The surface this nanobody covers on a lytic murein transglycosylase from Enterobacteriaceae is mostly helical, with a few loop residues alongside. It mixes leucines, a methionine, a proline and a tryptophan with polar side chains such as asparagine and serine.

Target sequence: MTGKSQPNACDKLFSVWRASGKQDPLAYLERIRLAMKAGNTGLVTVLAGQMPAEYQTIASAIITLANDPNNVLSFAWATGATDFTRQMAAVAFASVARQDAENARLMIPSLVQAQKLNEEQTQALRDIVAWRLMGNDVTRCAGEMAR

Starting nanobody: QVQLQESGGGLVQAGGSLRLSCAASGNNFINLSMGWYRQAPGKERELVASISPVGRTNYADSVKGRFTISRDNAKNTVYLQMNSLKPEDTAVYYCAAKLPVDFGSVTLPPEEVHYWGQGTQVTVSS

In silico complex, binder last:
């Protein structure tokens, strides 16, 4: 097994990005991730839409993901497996788990395969689901006792 | 929880066409592998066609070139266009779905199906 990064693809993309007159591409991508984590879909749409023309495929995928986190598997399978795509997938996955923890649980095997998650990253997803399922049981139990 | 509802079945003359639709409820449609099974009286269910989340398709040999499966993610609907229908195509047609591990896989084994529709009757007269 190899953990090697995809050679030269990132370097070429960053060169095109810098030639377009945009700021540091890594900082720009981090801003998109933070906006998505905050639920600021409008800001995600603006930032992704301003990416250079060569990035329109990933920008469209980011916007689609922000508008509906249930697209996380489609996103994961359509994109390369990079640190950024894994982080974006994790943010969207947490949103899915908040809405429907059982649905999120079913997504884990596919997400692991698509984004080549290591064991630590995989366990982080399982923990998110476990906390949501545990919280659901506590809420339901409290509701039954209140009757 | 995904619920599947078929429509478009009916009676048609041999050589005719029908289009079946399967509408899926819930927010997970774009992640599902979808397919159509059919079951004639006294026979086992057989897979007719399947489509992966990424749009890859598979067909039973008996329907290749006559049937086309497609999906419309905006409408949460999968379609089966059935052309050049034969009396042997007479069956109840069932929509089927699963959440796949591999989005590129076109397999949809019946024991792995997570959600089944109620079925719609297609009858092809001579």
């Amino acid at each position: 097994m190899t953990g090697k990064s995809q050679p030269n693809a990132c370097d070429k993309l960053f060169s095109v990005w810098r030639a377009s007159g945009k700021q540091d591409p890594l900082a720009y991508l981090e801003r998109i991730r933070l906006a998505m984590k905050a639920g600021n879909t409008g800001l995600v749409t603006v930032l992704a839409g301003q990416m250079p023309a060569e990035y329109q495929t990933i920008a469209s995928a980011i916007i689609t993901l922000a508008n509906d986190p249930n697209n996380v598997l489609s996103f994961a399978w359509a994109t390369g497996a990079t640190d950024f795509t894994r982080q974006m997938a994790a943010v969207a996955f947490a949103s899915v788990a908040r809405q429907d923890a059982e649905n999120a649980r079913l997504m884990i095997p596919s997400l692991v395969q698509a984004q080549k998650l290591n064991e630590e990253q995989t366990q982080a997803l399982r923990d998110i689901v476990a906390w949501r399922l545990m919280g659901n049981d506590v809420t339901r139990c409290a509701g039954e006792m209140a009757r | 929880q995904v619920q599947l509802q078929e429509s478009g079945g009916g009676l048609v003359q041999a050589g005719g066409s029908l289009r079946l639709s399967c509408a899926a409820s819930g927010n997970n449609f774009i992640n599902l592998s979808m397919g159509w099974y059919r079951q004639a009286p006294g026979k086992e269910r057989e897979l007719v066609a399947s489509i992966s989340p990424v749009g890859r398709t598979n067909y039973a040999d008996s329907v290749k070139g006559r049937f086309t499966i497609s999906r419309d993610n905006a409408k949460n609907t999968v379609y089966l266009q059935m052309n050049s229908l034969k009396p042997e195509d007479t069956a109840v047609y069932y929509c089927a779905a699963k959440l796949p591990v591999d989005f590129g896989s076109v397999t949809l084994p019946p024991e792995e199906v997570h959600y089944w529709g109620q079925g719609t009757q297609v009858t092809v007269s001579s």

All structures and binding outcomes here are computational estimates, and none has been measured. Numbering runs sequentially along each chain, without an antibody scheme.

At the start, the binder's CDR1 meets target N70, N71, L73 and N103, while its CDR3 lies across target L73, S74, W77 and several residues from L106 to Q113. Each variant is built on, and compared with, the best design so far, called the template.

## N31→L

Binder N31, in CDR1, hydrogen-bonds to the backbone of target N70 and rests against L73. What happens with N31→L?

Predicted affinity is lower, and the variant cannot be placed reliably on the target. Leucine is similar in size but lacks the amide, so the missing hydrogen bond is a plausible cause.

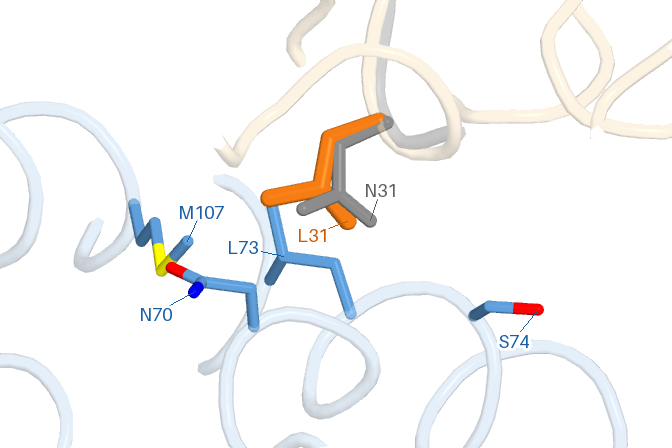
N31→L overlaid on the template's pose near target N70, L73 and S74, with the old side chain gray, the new one orange and target residues blue. Only one of the repeated predictions is pictured each time, with dashes for its possible hydrogen bonds; the text counts only contacts that most of the models share.

## N27→S

Binder N27 leans on target N70. Does shortening it with N27→S matter?

Computed binding is essentially unchanged, and the template keeps asparagine. Serine only grazes N70, suggesting that close packing here adds little.

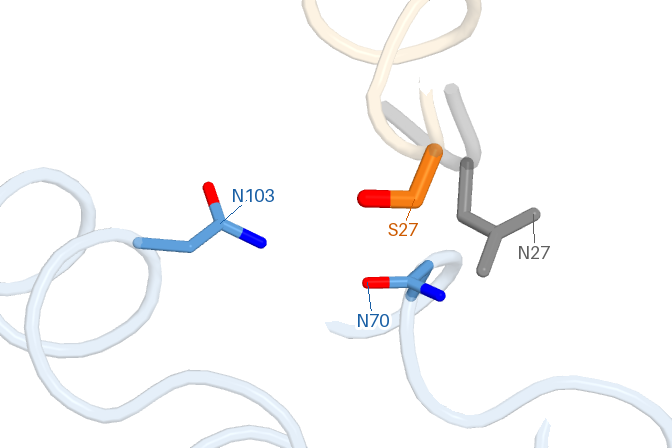
N27→S beside target N70 and N103.

## N27→L

What if N27→L offers target N70 a hydrophobic neighbour instead?

This variant is predicted to bind more weakly, and its pose is uncertain. Since serine is tolerated, the position may prefer polar side chains.

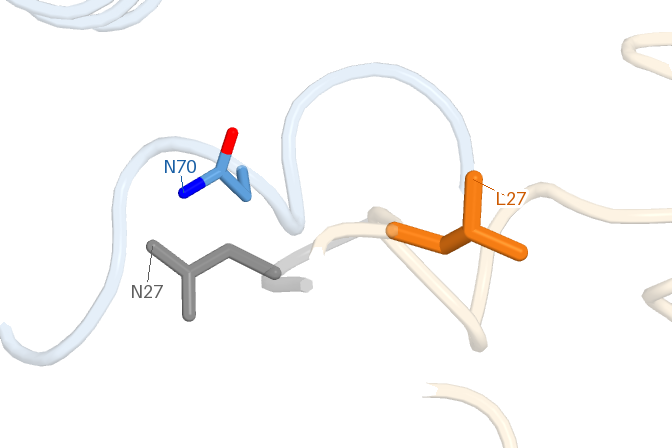
N27→L overlaid on the template's pose beside target N70.

## I30→S, N31→K and Y115→F

Binder I30 sits against target N71, N31 bonds to the target backbone, and Y115 in CDR3 skims target L106. How do I30→S, N31→K and Y115→F fare together?

Computed binding goes down, with no dependable pose. Losing N31 may again contribute, but the three effects cannot be separated.

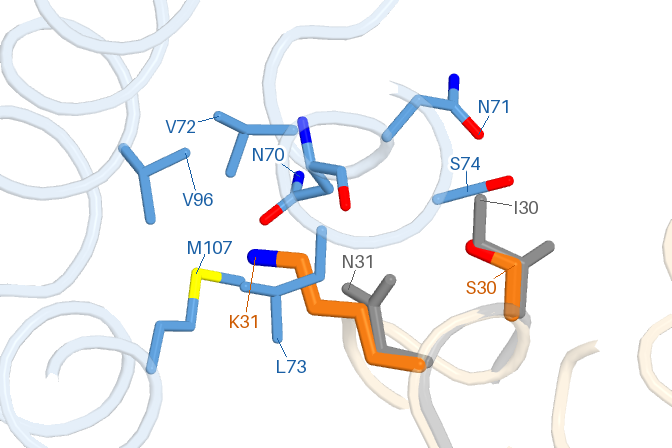
N31→K and I30→S overlaid on the template's pose near target N70, N71, L73 and S74.

## L99→F

Binder L99, in CDR3, lies on target L73, L106 and M107. What does the larger ring of L99→F do there?

Predicted affinity is much higher, and this variant becomes the template. F99 packs against target N103, L106 and M107. Binder H114 now meets L106 and Y115 hydrogen-bonds to N103, while binder N28 loses its bond to N103. The ring probably covers this largely hydrophobic patch more fully, and the neighbouring adjustments may help.

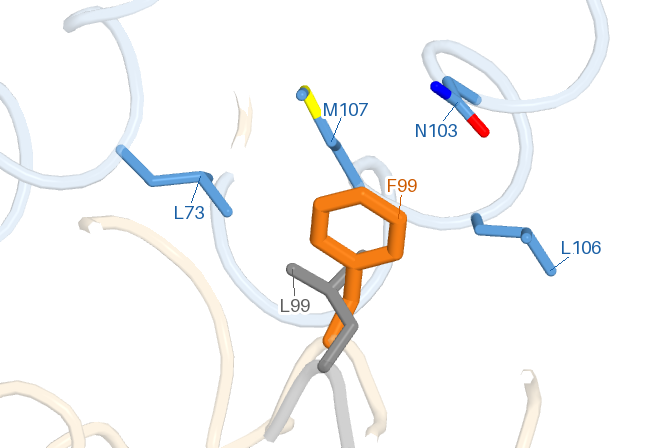
L99→F among target L73, N103, L106 and M107.

## N28→T

Binder N28 now only brushes target N70, N103 and M107. Where does N28→T lead?

The substitution is expected to enhance affinity and is carried forward. T28 packs against M107, plausibly because threonine's methyl group suits the nonpolar methionine.

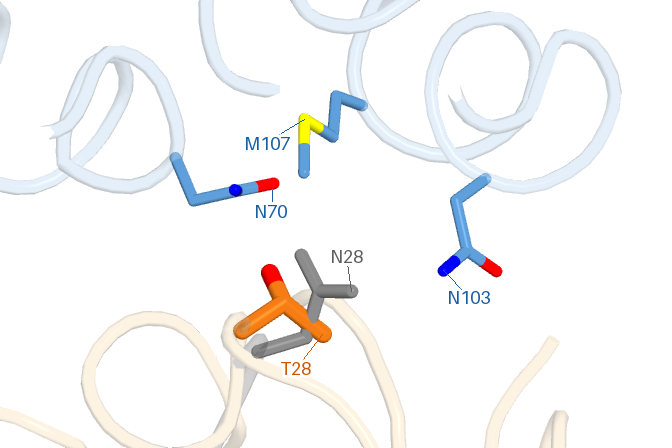
N28→T near target N70, N103 and M107.

## I30→Y, D102→S and H114→I

Binder I30 lightly touches target N71 and S74, D102 just reaches target W77 and Q113, and H114 rests on target L106. What follows from I30→Y, D102→S and H114→I?

The variant is far inferior by the score and has no reliable placement. A bulky tyrosine or the loss of histidine's packing could be responsible, but the contacts do not settle it.

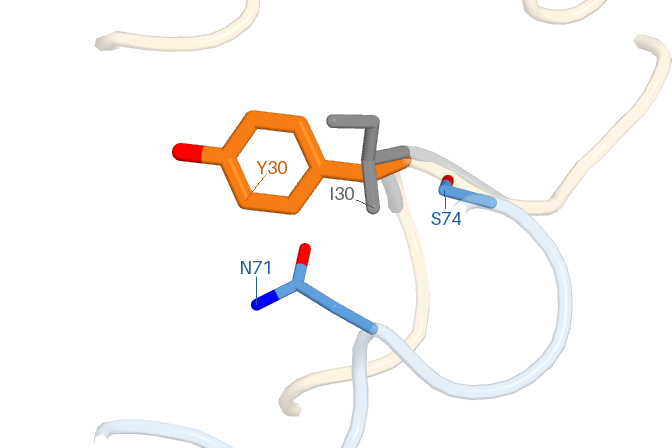
I30→Y overlaid on the template's pose near target N71 and S74.

## I30→K

With binder I30 hardly engaging target N71 and S74, what does the longer, charged side chain of I30→K bring?

Computed binding goes down, so isoleucine stays. Yet K30 both hydrogen-bonds to N71 and packs against it. These contacts do not explain the result: an added bond need not be a net gain.

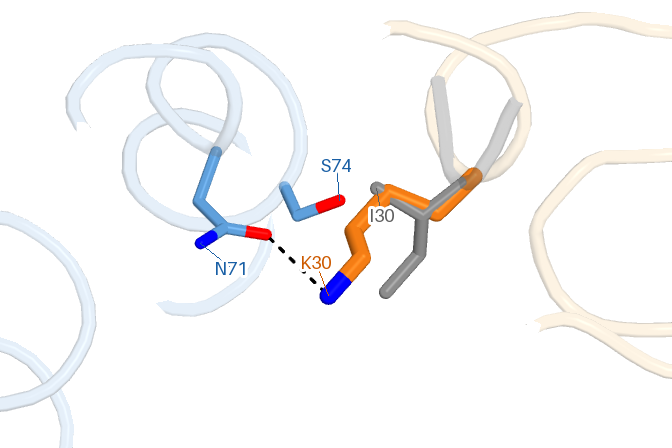
I30→K beside target N71 and S74.

## N31→D

In this template, binder N31 bonds to the backbones of target N70 and S74 and to the S74 side chain, and it touches L73. How does the similarly shaped side chain of N31→D compare?

Predicted affinity is far lower, and no trustworthy pose emerges. Aspartate's charged side chain cannot donate hydrogen bonds. Taken with the leucine result, this suggests that the site depends on asparagine's amide as a donor.

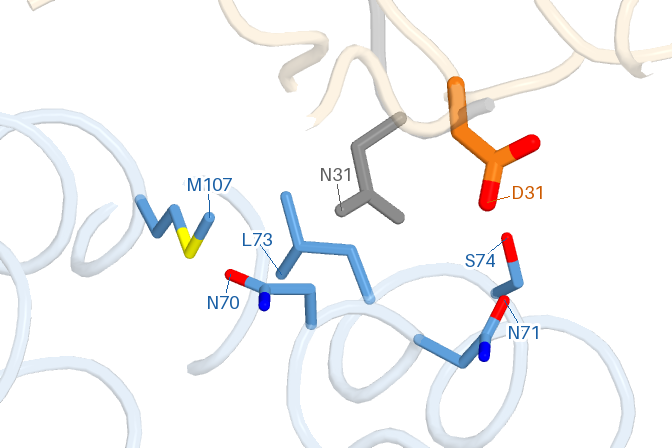
N31→D overlaid on the template's pose near target N70, L73 and S74.

## F103→M

Binder F103, in CDR3, spans target L73, S74 and W77. What comes of trading its ring for a flexible chain with F103→M?

The variant is predicted to bind much more weakly. M103 keeps only the W77 contact, so the likely cost is giving up L73 and S74 with nothing gained in return.

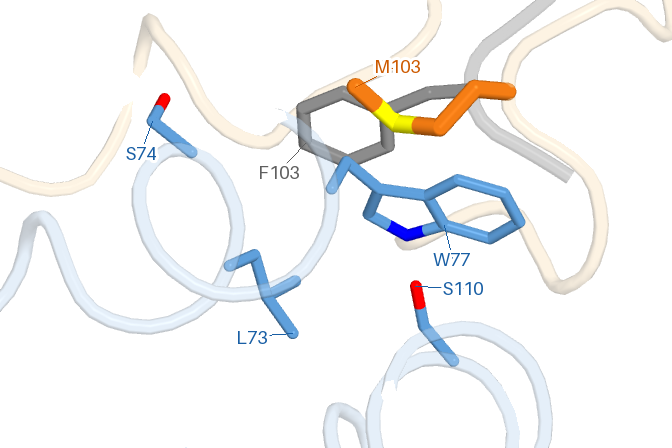
F103→M near target L73, S74 and W77.

## I30→K, V101→L and F103→P

Binder I30 grazes target N71 and S74, V101 lies on target P109 and Q113, and F103 covers target L73, S74 and W77. What happens when I30→K, V101→L and F103→P arrive together?

Computed binding goes up, and all three enter the template. K30 hydrogen-bonds to N71. L101 keeps valine's packing partners and adds backbone hydrogen bonds to W77 and Q113. P103 touches only W77, but binder N31, P53 and P100 now gather on that tryptophan too, while N31 loses its two bonds to the target backbone.

This regrouping may compensate for the missing phenylalanine, perhaps because proline reshapes the loop. No single substitution can take the credit, and I30→K alone lowers predicted affinity.

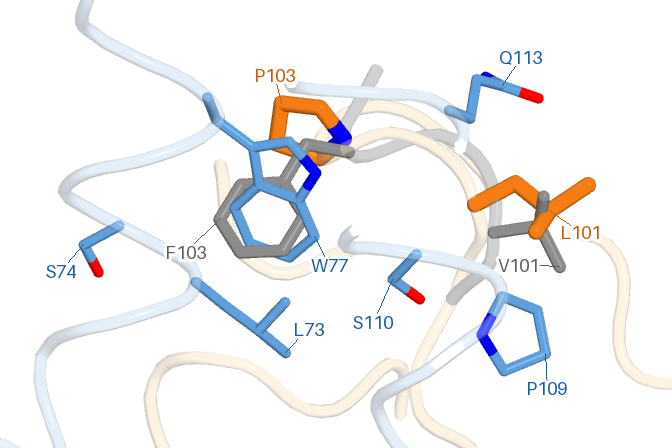
V101→L and F103→P near target W77, P109 and Q113.

## K30→T

Binder K30 now hydrogen-bonds to target N71. What is the effect of K30→T?

Predicted affinity holds about level, and lysine remains. T30 scarcely reaches N71 and S74, so the bond appears to be worth little.

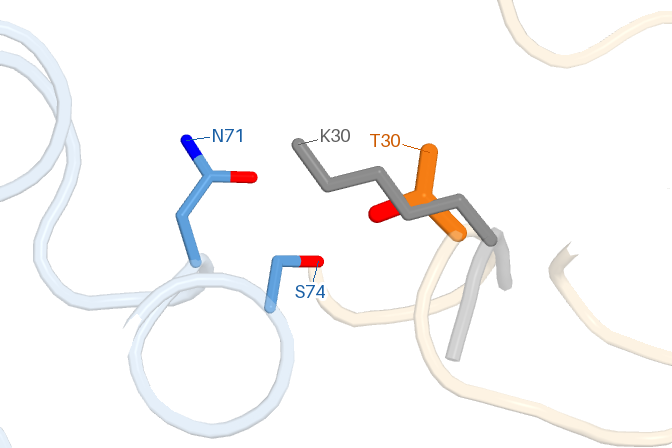
K30→T beside target N71 and S74.

## Y115→S

Binder Y115 bonds to target N103 and lies against L106. How does the much smaller side chain of Y115→S perform?

The two designs are comparable by the score, and the template stands. Serine makes no persistent target contact, so tyrosine's interactions seem dispensable, possibly because other binder residues also cover N103 and L106.

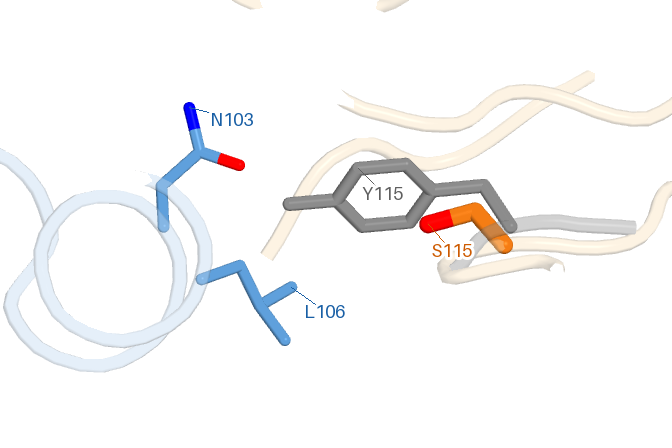
Y115→S near target N103 and L106.

## T107→S

Binder T107, in CDR3, has no lasting contact with the target. Does T107→S make a difference?

Computed binding stays about the same, and threonine is retained. Serine makes no stable contact either, which fits a conservative change away from the interface.

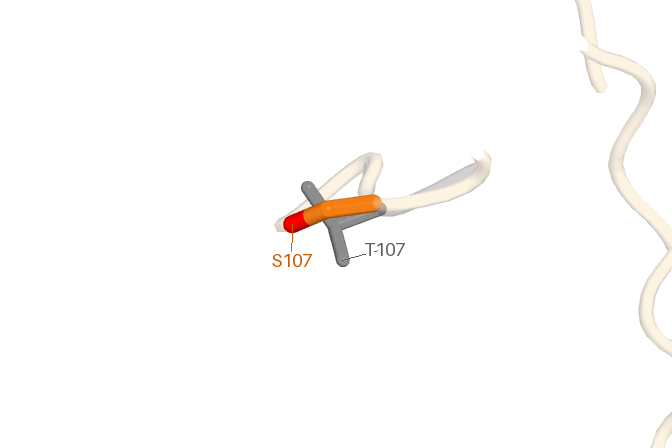
T107→S, with no target residue close enough to be drawn.

## N31→S, F99→T and Y115→H

Binder N31 bonds to target S74 and touches L73 and W77. Binder F99 covers target L73, N103, L106 and M107, sharing N103 and L106 with binder Y115. What do N31→S, F99→T and Y115→H do together?

They are expected to reduce affinity sharply, and the pose becomes uncertain. Since position 115 tolerates serine, shrinking residues 31 and 99 is the likelier cause, though neither change is isolated here.

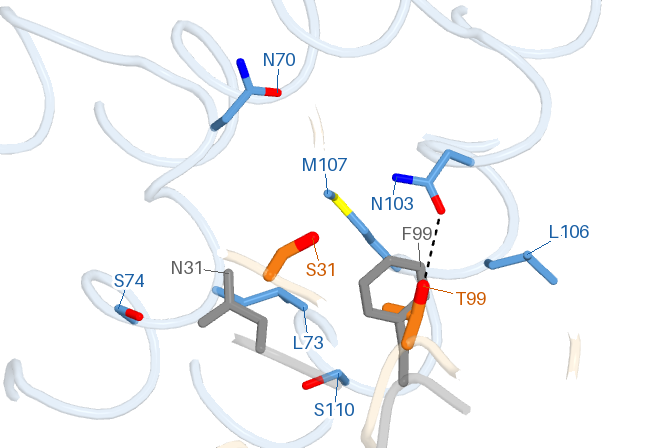
F99→T and N31→S overlaid on the template's pose near target L73, S74, N103, L106 and M107.

## What the target wants

The best design overall carries N28→T, I30→K, L99→F, V101→L and F103→P. It is predicted to bind far more tightly than the starting nanobody, with a confidently modelled interface.

Final sequence: QVQLQESGGGLVQAGGSLRLSCAASGNTFKNLSMGWYRQAPGKERELVASISPVGRTNYADSVKGRFTISRDNAKNTVYLQMNSLKPEDTAVYYCAAKFPLDPGSVTLPPEEVHYWGQGTQVTVSS

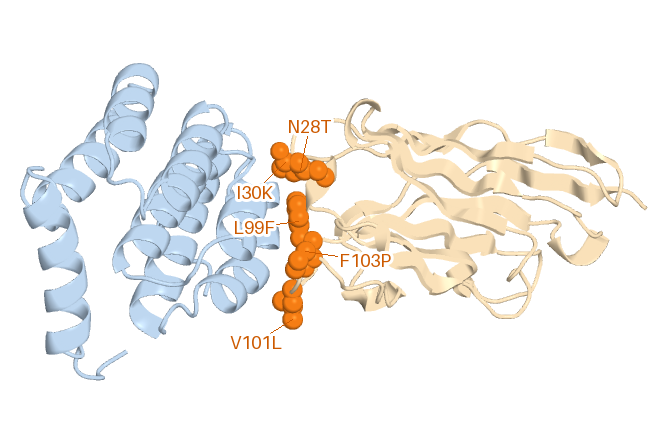
The final complex, with the target pale blue, the binder pale orange and side chains that differ from the start as orange spheres.

The predictions favor a large aromatic side chain at binder position 99, over target L73, L106 and M107, and threonine at 28, beside target M107 and N103. At binder position 31 they favor asparagine's neutral amide, bonded to target S74. Leucine at 101 and proline at 103, introduced together with lysine at 30, are favored as a set that gathers several binder residues around target W77.

Binder positions 27, 30, 107 and 115 each accept a small polar residue with little computed change. The predictions argue against leucine at 27, leucine or aspartate at 31, and removing the ring at 103 without compensating contacts.